The target is the polyketide cyclase / dehydrase and lipid transport protein of Janibacter melonis.

Target sequence: MRVGRVDVVDDTFVRGAAEDVRAALDARGLPDPGATGWPRGCGVGEVEDRGPKGVRWVSTGRLVGSMEIWLEPVPGGTLVHHYVRGTGRHPWRSPATLARDHTVGWKRLVHEVKDEIEGRAQSAG

Starting binder: QRDEEYLAEREFTRLIRRYLRAARTGDPRAAELRREVRARARRSRRTFRVLGDDDYFAHLMARFRAA

Predicted complex (target, then binder):
């Protein structure tokens, strides 16, 4: 078992209101990995729902500790923050690899939210 | 195929956050970090553009310049 500290700090700008960002996250079932598959290999423990400010939760499984999505209103939109503070636990992946893969999964998901809210079509046709 | 761009965006964002902290606290490494941000900014802008994060890049650079 490979075990070690995982700290993730990420922010993404979305040109939209925090309430709309929160609704888009809710529509995807976050923080429950359910249909999204994110966070990979993690379970959701206790959840603190902060309404339009975001959500914090206890993570279990591959990344044990706390996770947060914080929605900060800023001029022109919302700065979407994601934090992980915990321990990686995996049979053959390092904590650094777990942090990297977690961040990539998050970026894919939050950019889907960004595209939805900003009305950016992925099909150019 | 966007995985590399996401990681590159994160690296640049972390570099700026490191600089902003150093500038705020009077850390003597602030000048070196400032040069690193300036040296990487042009290339990083292209990464942010590919990801649709131009507004975020502008936000980060505004904070960088204000520090």
């Amino acid at each position: 078992m490979r075990v070690g500290r995982v700290d993730v700090v990420d922010d993404t700008f979305v040109r939209g209101a925090a309430e709309d960002v929160r609704a888009a996250l809710d529509a995807r079932g976050l923080p429950d990995p359910g249909a999204t598959g994110w966070p990979r290999g993690c379970g959701v423990g206790e959840v603190e729902d902060r309404g339009p400010k975001g959500v914090r939760w206890v993570s279990t499984g591959r990344l044990v500790g706390s996770m947060e999505i914080w929605l900060e209103p800023v001029p022109g939109g919302t700065l979407v923050h994601h934090y992980v503070r915990g321990t990686g636990r995996h049979p053959w992946r390092s904590p650094a690899t777990l942090a990297r893969d977690h961040t990539v999964g998050w970026k894919r998901l939050v950019h889907e939210v960004k595209d939805e809210i900003e009305g950016r079509a992925q099909s150019a046709g | 195929q966007r995985d590399e761009e996401y990681l590159a965006e994160r690296e640049f964002t972390r570099l700026i956050r490191r600089y902003l902290r150093a500038a705020r606290t009077g850390d003597p490494r602030a000048a070196e970090l400032r040069r690193e941000v300036r040296a990487r900014a042009r290339r990083s802008r292209r990464t942010f553009r590919v990801l649709g994060d131009d507004d975020y890049f502008a936000h980060l650079m505004a904070r960088f310049r204000a520090a």

All structures and binding outcomes here are computed predictions, not experimental measurements.

## Mutant 1

Changing the binder's glutamate 9 to threonine and aspartate 53 to phenylalanine leaves predicted affinity about the same. Salt bridges to the target's Lys107 and Lys114 go, but Phe53 lies against target His111 and Lys114, and binder Asp55 picks up the Lys114 bridge. Gains and losses may cancel. The starting design remains the current lead.

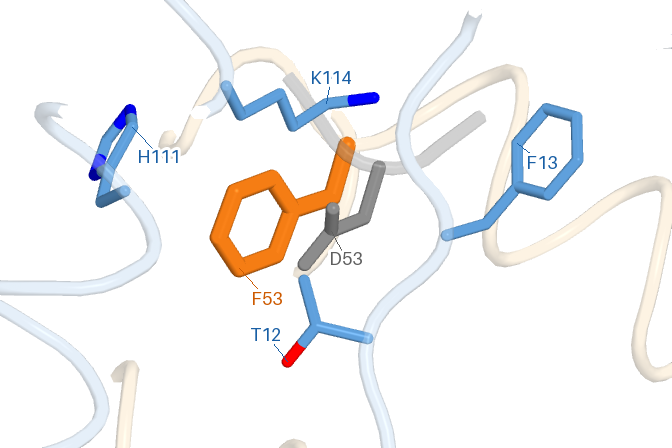
Aspartate 53 (gray) to phenylalanine (orange), with target His111 and Lys114 in blue. Here and below, any dashes link polar atoms that lie close in one sampled model; only those that persist from model to model count as bonds in the text.

## Mutant 2

With aspartate 53 to glutamine alone, predicted affinity rises sharply. Asp53 engaged target His111 and Lys114; the longer, neutral glutamine instead rests on target Thr12 and hydrogen-bonds to the Phe13 backbone. Binder Leu51 and the Gly52 backbone take over His111 and Lys114, so the binder seems to add an anchor while keeping those partners. This becomes the current lead.

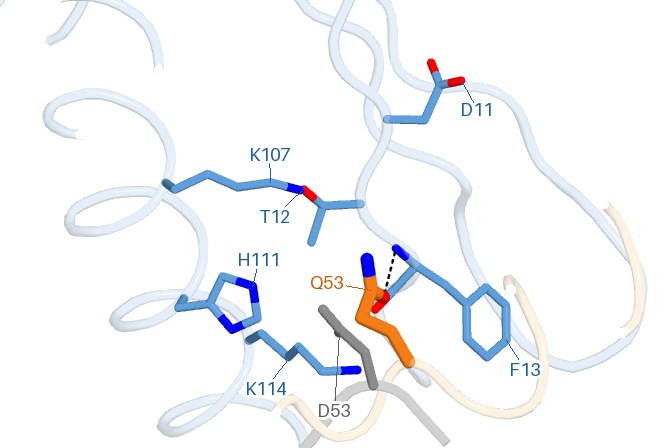
Aspartate 53 to glutamine, with target Thr12, Phe13, His111 and Lys114.

## Mutant 3

Tyrosine 6 to phenylalanine is predicted to be tolerated, without displacing the lead. Either ring, on the binder's first helix, lies against target Lys107, Arg108 and His111, so the hydroxyl appears dispensable.

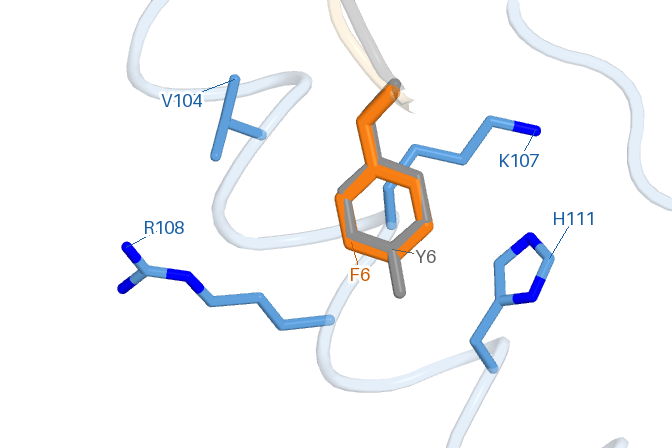
Tyrosine 6 to phenylalanine, with target Lys107, Arg108 and His111.

## Mutant 4

For threonine 13 to isoleucine with aspartate 55 to glutamate, the predicted effect is negative, and the pair is dropped. Ile13 only grazes target Val9, while Glu55 keeps the aspartate's contacts with target Phe13 and Arg15. Binder Arg17 loses its hydrogen bond to the Val9 backbone, but mutant 1 lost that too without a net cost, so the cause is unclear.

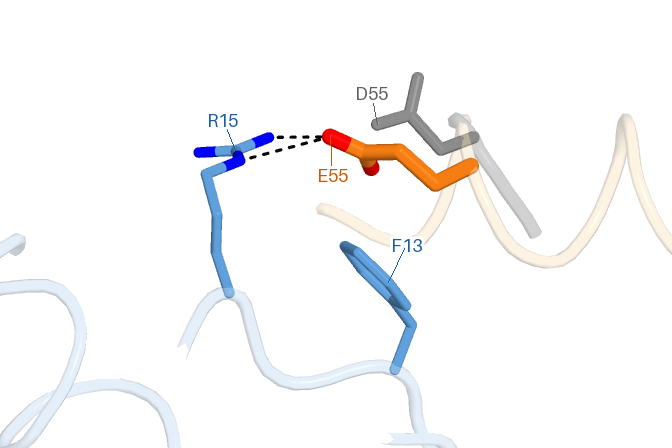
Aspartate 55 to glutamate, with target Phe13 and Arg15.

## Mutant 5

Arginine 2 to alanine with tyrosine 56 to phenylalanine is predicted to be severely damaging. The first removes a salt bridge to target Asp115; the second removes a hydrogen bond to target Asp11, although the ring stays packed. Binder Arg17 also leaves target Val9. Lost polar contacts are a plausible cause, but the substitutions cannot be separated. Neither is kept.

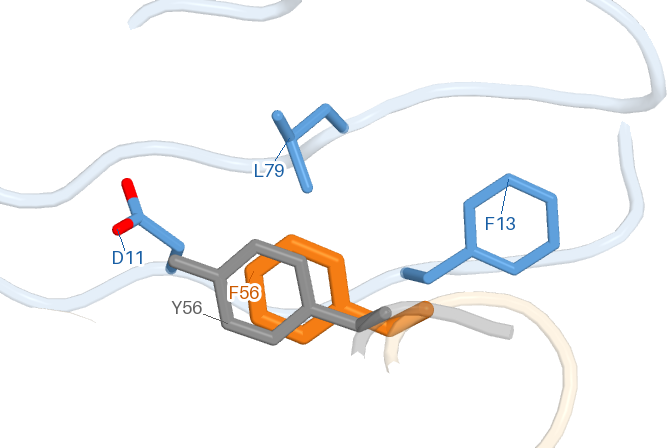
Tyrosine 56 to phenylalanine, with target Asp11, Phe13 and Leu79.

## Mutant 6

Combining leucine 51 to isoleucine with glutamine 53 to tyrosine makes the design far less likely to bind, by the model. In the lead, which stands, these residues meet target His111, Thr12 and Phe13. The mutant cannot be placed reliably on the target, so blaming the loss of glutamine's hydrogen bond is only a guess.

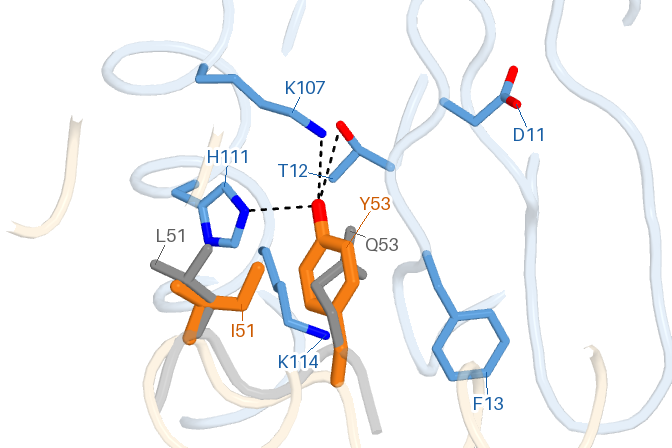
Glutamine 53 to tyrosine and leucine 51 to isoleucine, with target Thr12, Phe13 and His111.

## Mutant 7

On changing arginine 10 to lysine, predicted affinity falls steeply, so arginine stays. Arg10 lies along the target helix at Arg100 and Thr103. Lysine keeps Thr103 and finds a hydrogen bond to the target's Val9 backbone, but abandons Arg100. Since charge is conserved, arginine's reach and flat guanidinium group probably matter.

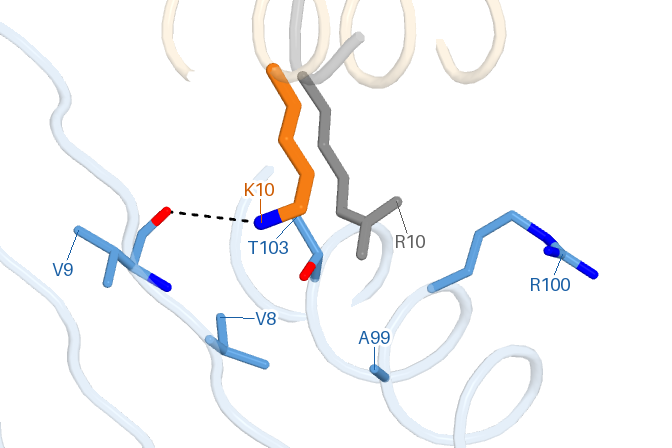
Arginine 10 to lysine, with target Val9, Arg100 and Thr103.

## Mutant 8

Arginine 17 to methionine has a strongly negative predicted effect and is discarded. Arg17 touches target Val9, hydrogen-bonds to its backbone and forms a salt bridge with target Asp11. Methionine makes no lasting contact, which suggests that this stretch of strand needs a polar partner.

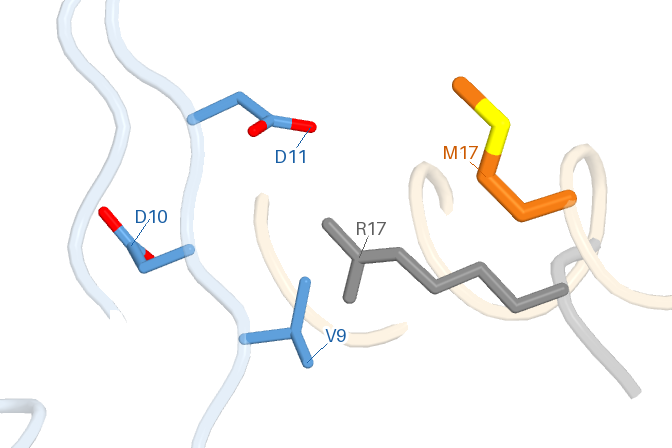
Arginine 17 to methionine, with target Val9, Asp10 and Asp11.

## Mutant 9

Aspartate 55 to glutamate with tyrosine 56 to leucine is predicted to be advantageous, and both enter the current lead. On the binder's third helix, Glu55 still meets target Phe13 and pairs with Arg15. Leu56 stays against target Asp11 but gives up tyrosine's hydrogen bond and its contact with target Leu79. Binder Gln53 now nestles against Phe13, while binder Leu51 eases off target His111. Better seating of this helix may explain the gain.

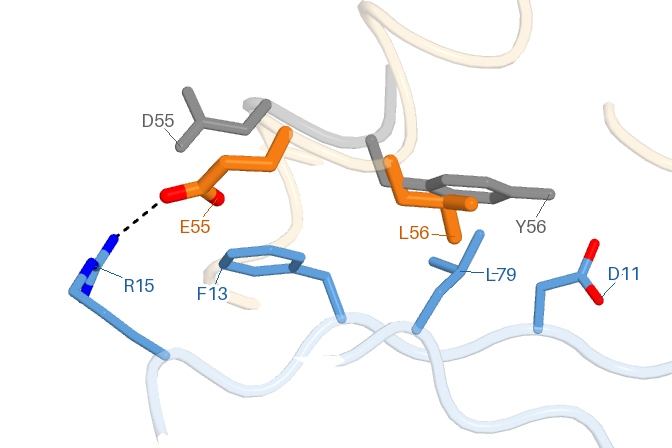
Tyrosine 56 to leucine and aspartate 55 to glutamate, with target Asp11, Phe13, Arg15 and Leu79.

## Mutant 10

With threonine 13 to isoleucine and arginine 17 to histidine, the design is more likely to bind, by the model, and becomes the current lead. His17 loses arginine's salt bridge and backbone bond but, unlike methionine, still touches target Val9 and hydrogen-bonds to Asp11. Where threonine had no stable partner, Ile13 brushes target Val9, Asp10, Asp11 and Lys107. Neither substitution can be credited alone.

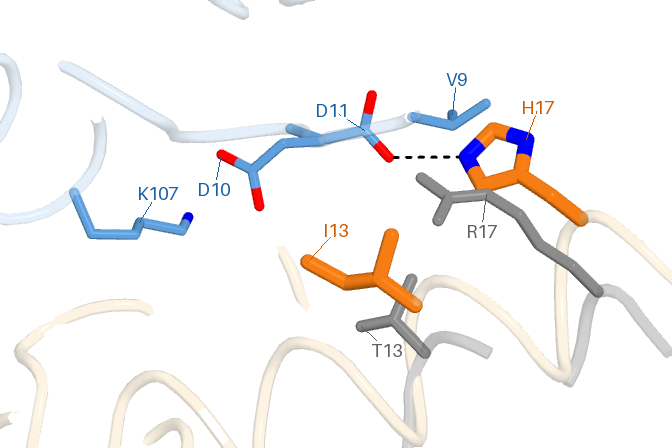
Arginine 17 to histidine and threonine 13 to isoleucine, with target Val9, Asp10, Asp11 and Lys107.

## Mutant 11

Glutamine 1 to serine with tyrosine 6 to phenylalanine has a neutral predicted effect, leaving the lead in place. Serine loses only a glancing contact with target Arg108, and Phe6 preserves the tyrosine's packing on the target helix.

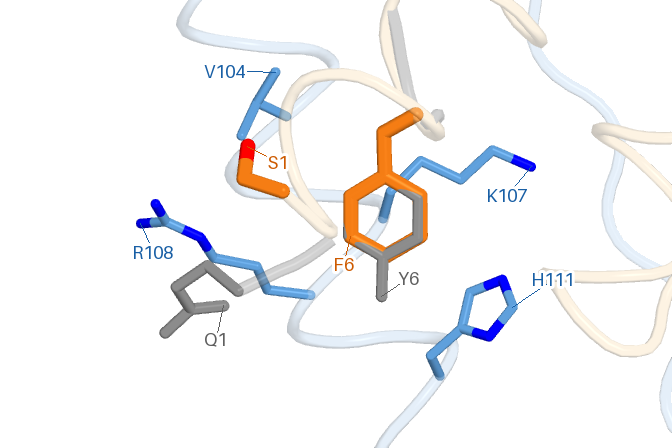
Tyrosine 6 to phenylalanine and glutamine 1 to serine, with target Lys107, Arg108 and His111.

## Mutant 12

When aspartate 3 to asparagine accompanies leucine 56 to isoleucine, predicted affinity falls a long way, and both are rejected. Asn3 reduces the salt bridge with target Arg108 to a hydrogen bond and leaves target Val104. Ile56 adds contacts with target Thr12 and Phe13, while binder Gln53 loses its packing against Phe13. The beta-branched isoleucine may disturb that neighbor, though either substitution could be responsible.

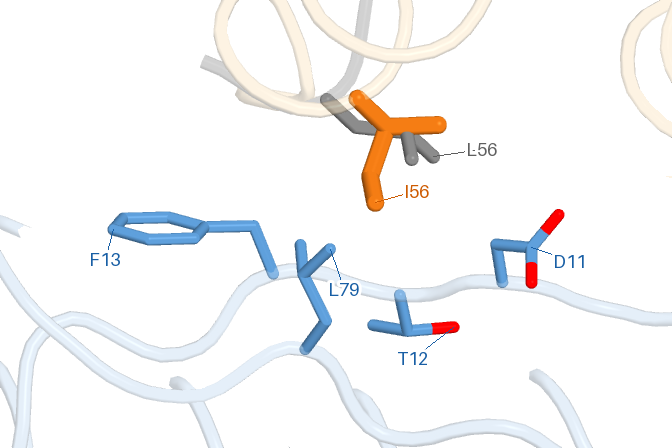
Leucine 56 to isoleucine, with target Asp11, Thr12 and Phe13.

## Mutant 13

Leucine 51 to valine is predicted to be tolerated but is not adopted. Both side chains merely skim target His111. Binder Gly52 loses its hydrogen bond to target Lys114, perhaps offset by binder His59 reaching target Phe13 and Val74, and binder Arg63 pairing with target Glu72.

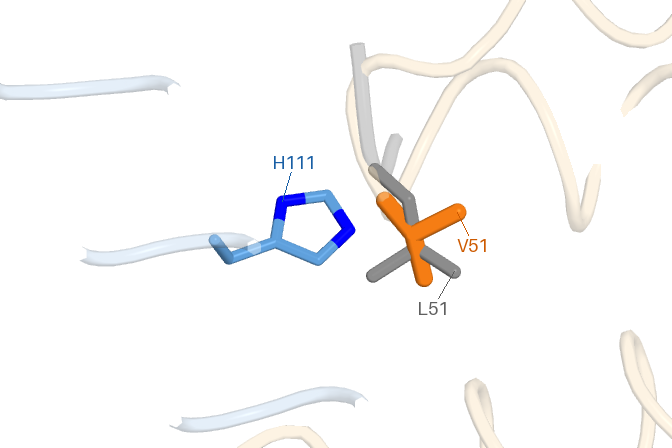
Leucine 51 to valine, with target His111.

## Mutant 14

Arginine 10 to lysine plus glutamine 53 to arginine is predicted to be highly damaging, so the lead holds. Lys10 finds no stable partner, and Arg53 leaves target Thr12 and Phe13 to sit near target Lys107, which probably repels it. The binder shifts, and its Asp3 loses target Val104 and Arg108. Lys10 was already costly alone, so the share due to Arg53 is uncertain.

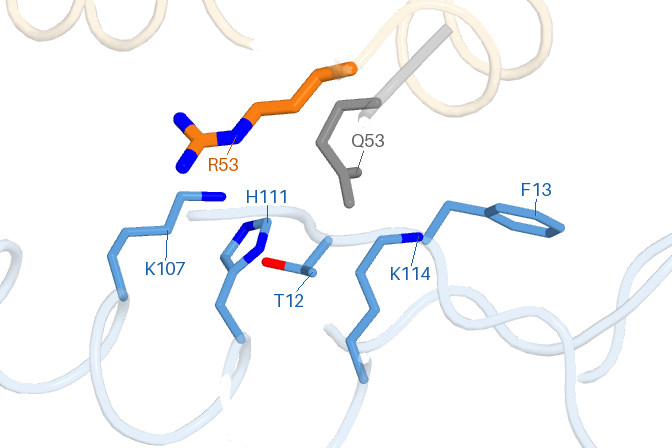
Glutamine 53 to arginine, with target Thr12, Phe13 and Lys107.

## Mutant 15

After aspartate 3 to valine, predicted affinity holds about level and the lead is unchanged. Valine keeps the contact with target Val104 but cannot pair with target Arg108. That salt bridge is apparently expendable, at least when a hydrophobic side chain faces Val104.

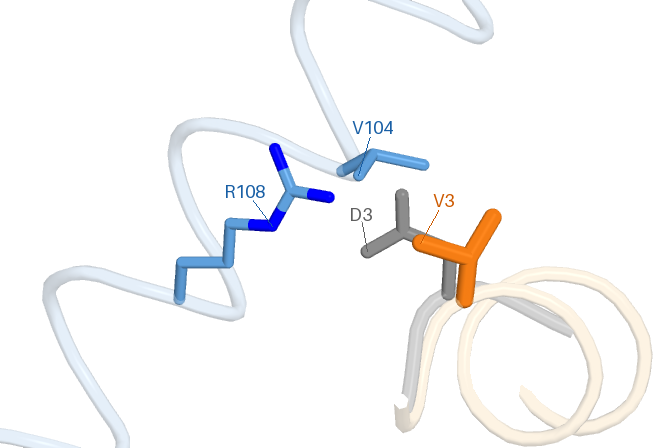
Aspartate 3 to valine, with target Val104 and Arg108.

## Mutant 16

Carrying tyrosine 6 to phenylalanine and glutamate 55 to aspartate, this mutant is about as likely to bind as the lead, by the model, and does not replace it. The ring keeps its partners, and either acid reaches target Phe13 and Arg15. This points indirectly to Leu56 as the source of the gain in mutant 9.

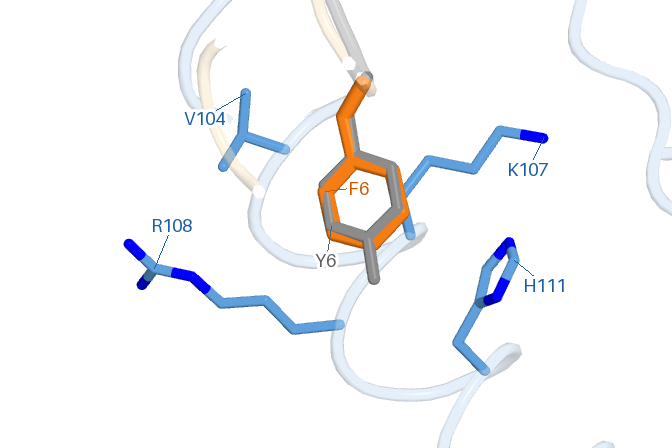
Tyrosine 6 to phenylalanine, with target Val104, Lys107, Arg108 and His111.

## Mutant 17

For leucine 56 to methionine, the predicted effect is negligible, and leucine stays. The flexible methionine extends beyond target Asp11 to Thr12, Phe13 and Leu79, and binder Ile13 settles against target Val9. Touching more of the target brings no evident benefit here.

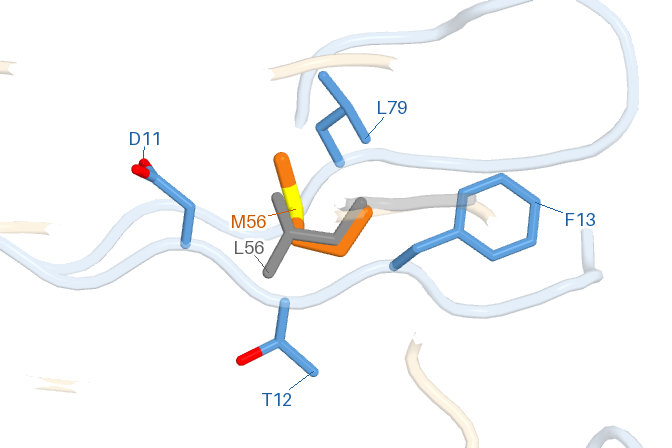
Leucine 56 to methionine, with target Asp11, Thr12, Phe13 and Leu79.

## What the predictions favor

The best design is mutant 10, far more likely to bind than the start, by the model. It carries Ile13, His17, Gln53, Glu55 and Leu56, and its interface is predicted with confidence.

Final binder: QRDEEYLAEREFIRLIHRYLRAARTGDPRAAELRREVRARARRSRRTFRVLGQDELFAHLMARFRAA

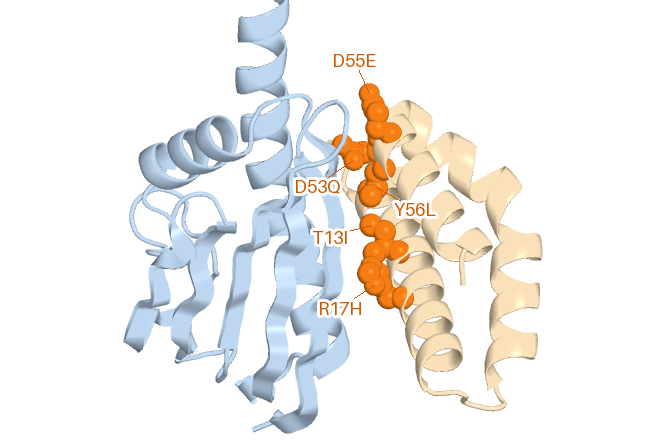
The whole final complex, with the target pale blue, the binder pale orange and side chains that differ from the start as orange spheres.

The predictions favor a binder that spans the target's strand from Val9 to Phe13 and its helix from Arg100 to Lys114. The clearest preferences are glutamine at binder position 53, bonded to the target's Phe13 backbone; arginine at 10, against target Arg100 and Thr103; and a hydrogen-bond donor at 17, histidine or arginine, facing target Asp11.

Around these, binder position 6 accepts tyrosine or phenylalanine, 55 either acid opposite target Arg15, 56 leucine or methionine, and 3 aspartate or valine. The predictions argue against lysine at 10 and methionine at 17. Tyrosine or arginine at 53, phenylalanine or isoleucine at 56, asparagine at 3, alanine at 2 and isoleucine at 51 also deserve caution, though each was tested only alongside another substitution.